# Redesigning a minibinder against thioredoxin

The target was thioredoxin from the thioautotrophic gill symbiont of Bathymodiolus thermophilus.

Target sequence: MAVLELNKSNFDDTIQKNDIVVLDFWAPWCGPCKQFAPTYDAVSEKISDVVFAKINTEDEQELGAQFQIRSIPTLMIFREQIAIFSQPGALSGADLEAVIKKAQELDMDKVREEIAKNQKDG

Starting binder: QNFFAAVQPRGNLLIIASIERDGRDVTIFIFVTRRGRRVTVSASAEDGERYRGLVRRVARRLRRAARRLRRRRTFSEDVARAARRILLALQ

Modelled complex:
């Protein structure tokens, strides 16, 4: 599966329409980001029921700010429109696969229940 | 074990962590909000009734820590770090 380029115009729609979306926040000047890209691409070819995307933070500064991206690369995972994972730094292919498997196994009813409790206290 | 922390679009913080208890992995869900000077912390577990006391202690300790951190520009990172420490200490 080709890695999708996300920007301000397609970000919301992509998150809305797909169960799980994995995001790589990167920049062209970032050596570690470029070193990670082959690993990211390889994992995307192995897992077909998950959308893999990348966000060029030089072009998408508002998206980076929205999620408080303070260093790159940063990996993020959305499941059912909820950001459930965000971690600065690259992962090995095996570790990235393991994190995605965990994301697939989460009890999202419980996650939503927890979020709803706090909104009432707000 | 696993510790996930993710900033939501409005800056709220979701934490999902597995800790070992009674020879089992227990998944804890924590949601933290900051609205002005008010901080809220809610927590639950997959097997909520069994771990009710643990969950209450986690929420209480994290709420106290998060209130001390509420003015930090790095609030989400600092709170996530505090949560990791609290969960390790109660494991």

All structures and shifts in binding were predicted by computation, and none was confirmed by measurement.

1. The I30L/F31R/T74S design was predicted to bind far less tightly than the starting binder, the current lead. The binder's Phe31 had rested against target Ile115 and Asn118, while Ile30 and Thr74 only grazed the surface. A charged arginine may have been a poor neighbour for nonpolar Ile115, but the new complex could not be modelled reliably enough to tell.

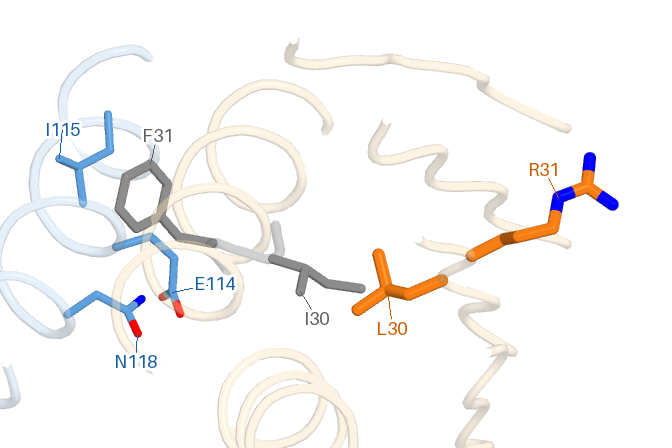
F31R and I30L overlaid on the earlier pose near target Glu114, Ile115 and Asn118, with old side chains gray, new ones orange and target residues blue. Here and below, any dashes link polar atoms that lie close in one sampled model; the text follows the consensus of the predictions, so the two can differ.

2. Computationally, the binder carrying A5V/P9I bound very unfavorably compared with the current lead, and found no convincing position on the target. In the binder's first strand, Ala5 had paired backbone to backbone with target Ser86, and Pro9, in the following loop, had touched target Phe67. Proline restricts the backbone, so replacing it may have loosened the end of that strand.

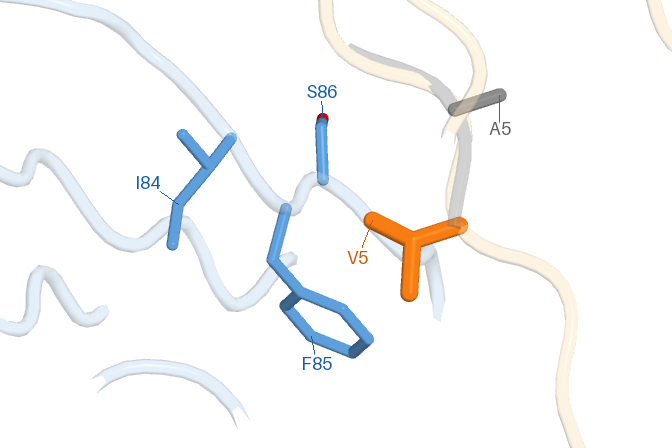
A5V overlaid on the earlier pose beside target Ile84, Phe85 and Ser86.

3. The complex with Q8R/F29L/F31L was predicted to be much looser than with the current lead. Binder Gln8 had hydrogen-bonded to the backbone of target Ala83, and the two third-strand phenylalanines had covered a target helix from Lys110 to Asn118. No trustworthy structure emerged, so either the longer, charged arginine or the smaller leucines could have been responsible.

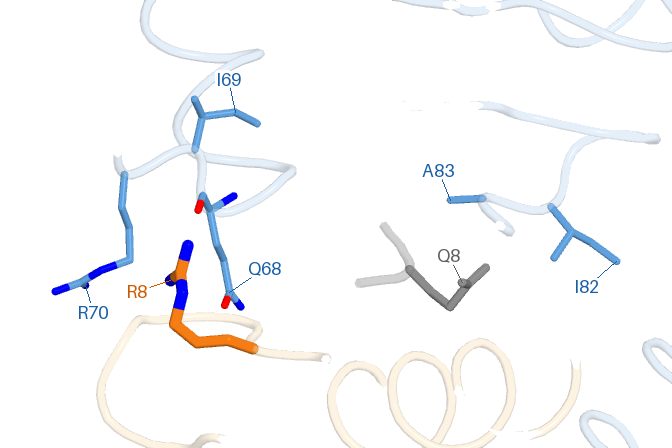
Q8R overlaid on the earlier pose near target Gln68, Arg70, Ile82 and Ala83.

4. With L14A/F29W/E77D, the binder was expected to bind far worse than the current lead, and its placement became uncertain. Binder Leu14 had contacted target Ile84 and Val111, Phe29 had lain against the target helix, and Glu77 had formed a salt bridge with target Arg70. Alanine might leave a gap, tryptophan might crowd the helix, and aspartate has less reach, but these effects could not be separated.

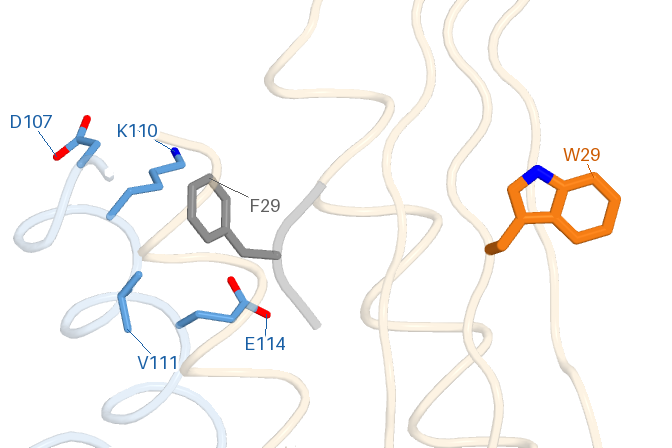
F29W overlaid on the earlier pose near target Asp107, Lys110, Val111 and Glu114.

5. The S18D/F29A/R38Y design was predicted to hold the target far less tightly than the current lead, with no dependable bound structure. Binder Ser18 had made no lasting contact, and Arg38 had only brushed target Asp121. That left the loss of the Phe29 ring, which had covered target Lys110, Val111 and Glu114, as the most plausible cause.

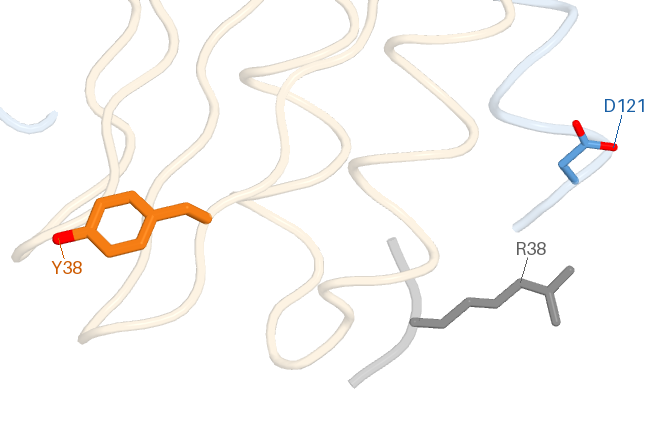
R38Y overlaid on the earlier pose beside target Asp121.

6. In the calculations, R35Q/A43T bound unfavorably compared with the current lead. Binder Gln35 lost the contact arginine had made with target Gly122. On the binder's fourth strand, the backbone of residue 43 and neighbouring Ser44 both gave up hydrogen bonds to target Glu114. A new salt bridge from binder Arg38 to target Asp121 apparently did not make up for this.

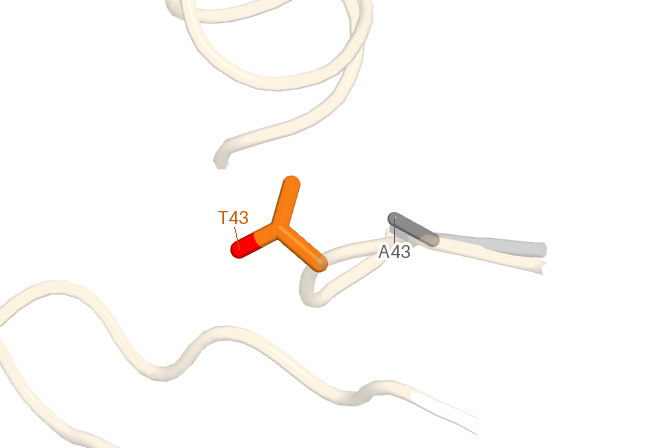
A43T, with the earlier binder overlaid on the new pose.

7. The complex bearing L14Q/R38Q was predicted to be about as tight as with the current lead, which stayed in place. Binder Gln14 exchanged leucine's contacts with target Ile84 and Val111 for one with Ile115 and a hydrogen bond to the Ala83 backbone. Binder Gln38 made no steady contact. Elsewhere, binder Val7 gained a backbone hydrogen bond to target Ser86, while Glu77 lost its salt bridge, so gains and losses seemed to cancel.

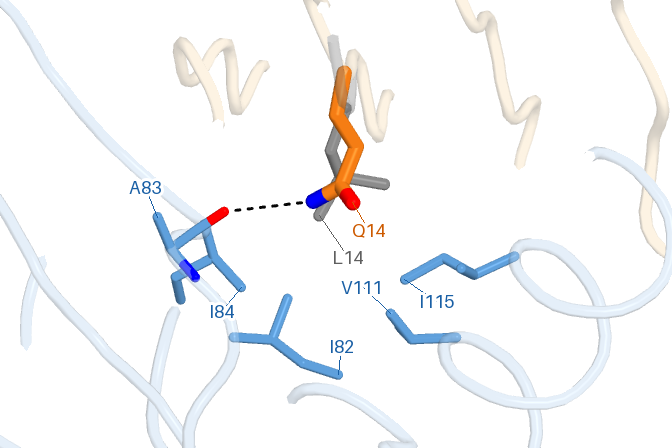
L14Q among target Ala83, Ile84, Val111 and Ile115.

8. Making N2Q/T74Q was expected to leave binding far worse than in the current lead. Binder Asn2 had leaned on target Lys102, and Thr74 had skimmed target Arg70. The design could not be placed with confidence, and those modest contacts did not explain so large a drop.

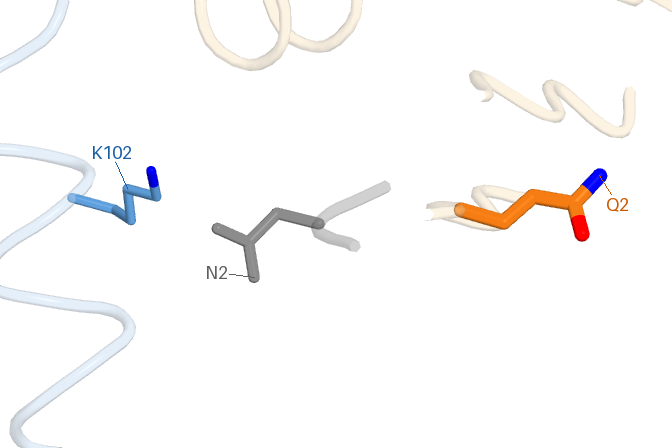
N2Q overlaid on the earlier pose beside target Lys102.

9. The A6I/V7R/E46S design was predicted to bind far less tightly than the current lead and settled into no clear arrangement. Binder Ala6 had nestled against target Ala83, Ile84 and Phe85, with Val7 against target Gln68, while Glu46 had hardly reached target Asp107. Isoleucine may have been too bulky where the two strands met, though the arginine could also have disturbed them.

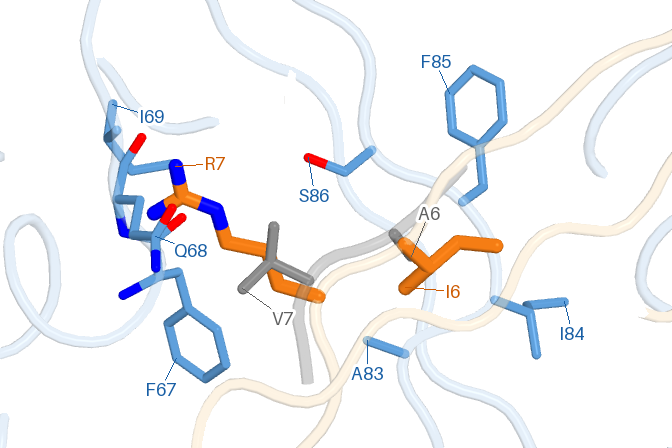
A6I and V7R overlaid on the earlier pose near target Phe67, Gln68 and Ala83 to Ser86.

10. Computationally, A5S/S42G/A43V bound very favorably compared with the current lead, and it became the new lead. Binder Ser5 kept the backbone pairing with target Ser86, and Val43 kept the backbone hydrogen bond to target Glu114. Binder Gly42 traded serine's bond to Glu114 for a backbone bond to target Asn118. Further away, binder Val7 reached target Phe67, and Arg73 gained a backbone bond to target Arg70. Flexible glycine beside strand-favoring valine may have helped the sheet settle against the helix, but no change was tested alone.

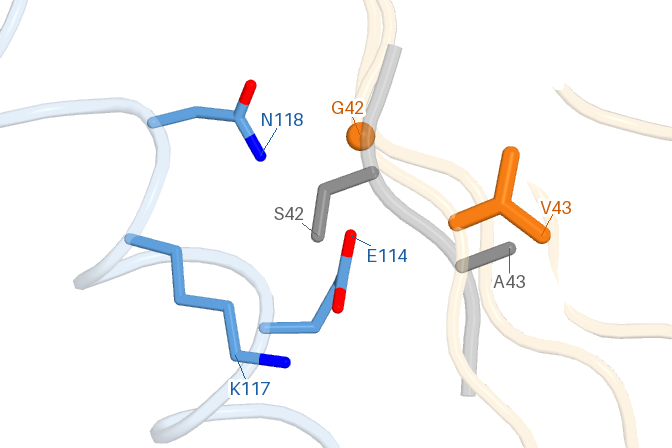
S42G and A43V beside target Glu114, Lys117 and Asn118.

11. The modelled complex with P9N/L14F/G42R was much looser than with the current lead. Binder Pro9 had touched target Phe67 and Phe78 and made a backbone hydrogen bond to Gln66, and asparagine kept none of this. Binder Phe14 added target Val111 to leucine's Ile115 contact, and Arg42 swapped the Asn118 bond for a salt bridge with target Asp121. The binder also shifted, with its Phe3 replacing Phe4 on target Phe85, which suggested that the new contacts came at the cost of the overall fit.

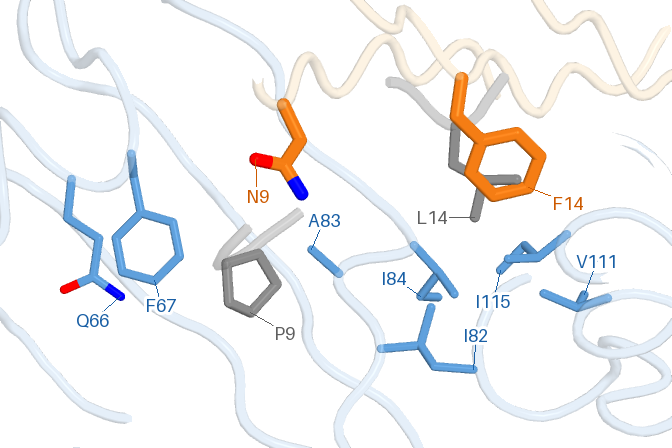
L14F and P9N near target Gln66, Phe67, Val111 and Ile115.

12. With A6H/V7I/S44R, the binder was expected to bind far worse than the current lead. Binder His6 lost alanine's place against target Ala83 to Phe85, and residue 7 moved from target Phe67 and Gln68 onto Ala83 and Ile84. The first strand seemed to have slid, perhaps because histidine did not fit. Binder Arg44 turned serine's hydrogen bond with target Glu114 into a salt bridge, but also brought positive charge close to target Lys110 and Lys117.

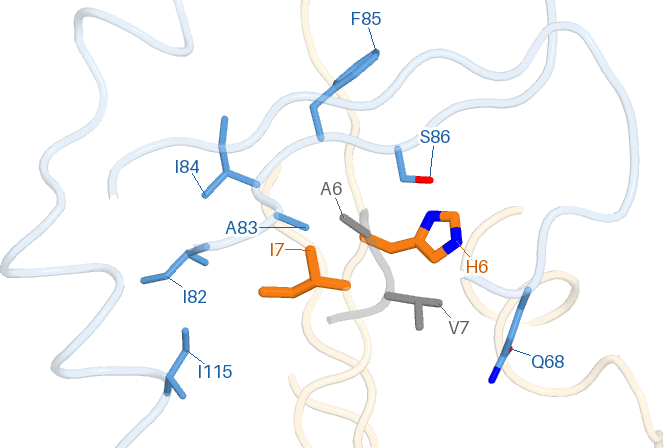
V7I and A6H near target Gln68 and Ile82 to Ser86.

13. The N2D/F31L design was predicted to bind more tightly than the current lead, and both changes were carried forward. Binder Asp2 stayed against target Lys102, where its negative charge made a salt bridge in place of asparagine's hydrogen bond. Binder Leu31 lay on target Asn118 and Gln119, whereas phenylalanine had covered Ile115 and Asn118. The backbones of binder Phe29 and Val43 now bonded to Asn118, with Val43 leaving target Glu114. The charge pair, the adjusted fit on the helix, or both could have helped. F31L had also appeared in design 3, so it was probably not the sole cause of that loss.

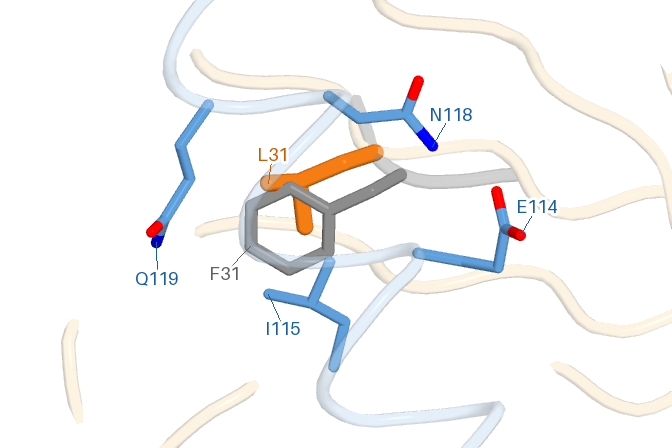
F31L beside target Glu114, Ile115, Asn118 and Gln119.

14. In the calculations, Q8A/T74I bound very unfavorably compared with the current lead. Binder Ala8 lost glutamine's packing and hydrogen bond with target Ala83, and Ile74 only grazed target Arg70, where threonine had now been resting. The binder shifted, breaking its Asp2 salt bridge and again putting Phe3 on target Phe85 in place of Phe4. The Gln8 side chain may therefore have helped hold the strand in alignment.

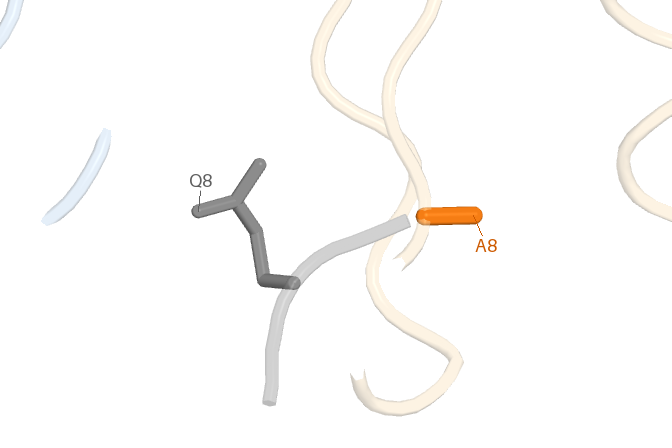
Q8A, with the earlier binder overlaid on the new pose.

15. The complex bearing A6G/Q8S/L31I was predicted to be far looser than with the current lead, and its geometry was unreliable. Glycine removed the binder's methyl group from the target strand, serine was probably too short to reach target Ala83, and isoleucine altered the shape facing target Asn118 and Gln119. Any of these could have contributed.

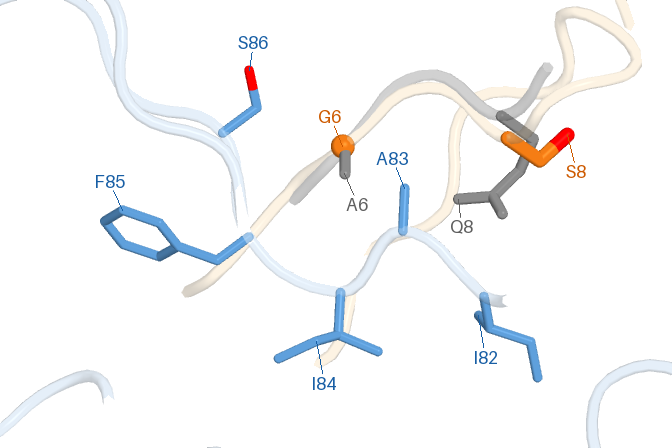
Q8S and A6G overlaid on the earlier pose beside target Ile82 to Ser86.

16. Making I16V/E77T was expected to leave binding far worse than in the current lead. Binder Ile16 had pressed against target Val111, while the shorter valine merely brushed Leu106. Binder Thr77 lost glutamate's packing and salt bridge with target Arg70, and the backbone bonds from binder Phe29 and Val43 to target Asn118 also vanished. Design 7 had lost that salt bridge at no net cost, so the wider loss of contacts probably mattered here.

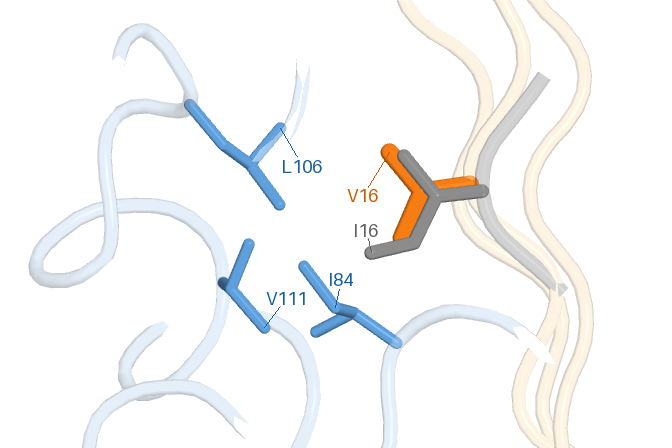
I16V near target Ile84, Leu106 and Val111.

The best binder was design 13, which carried N2D/A5S/F31L/S42G/A43V. Its interface was modelled with confidence, and it was predicted to bind far better than the starting binder.

Final sequence: QDFFSAVQPRGNLLIIASIERDGRDVTIFILVTRRGRRVTVGVSAEDGERYRGLVRRVARRLRRAARRLRRRRTFSEDVARAARRILLALQ

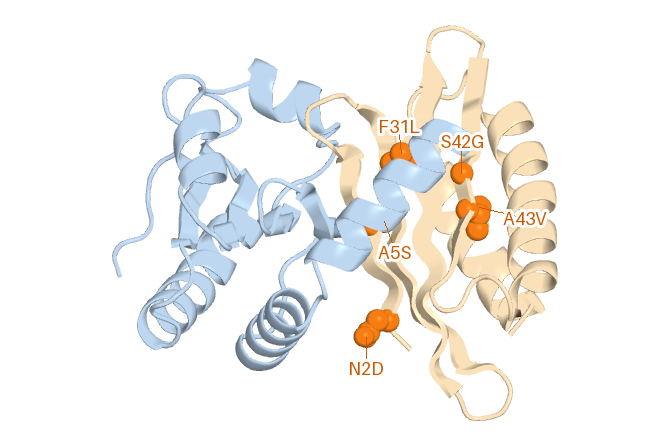
The final complex, with the target pale blue, the binder pale orange and side chains that differ from the start as orange spheres.

The predictions favored a binder whose first strand paired with the target's strand at Ser86. Along that stretch of the binder, they favored an acid at position 2 facing target Lys102, phenylalanine at 4 on target Phe85, small side chains at 5 and 6, glutamine at 8 reaching the target's Ala83 backbone, and proline at 9 against target Phe67 and Phe78.

Against the target helix, the favored binder offered nonpolar Ile16, Phe29 and Leu31, with Gly42, Val43 and a small, polar Ser44 near target Glu114 and Asn118. Binder position 14 tolerated glutamine as well as leucine, and Glu77 supplied a long acidic partner for target Arg70.

The predictions argued against resizing binder Ala6 or Phe29, replacing Gln8 or Pro9, shortening Ile16 or Glu77, and adding arginines along the contacting strands, even where they made a salt bridge. Because every design combined several changes, these preferences for individual positions remained inferences.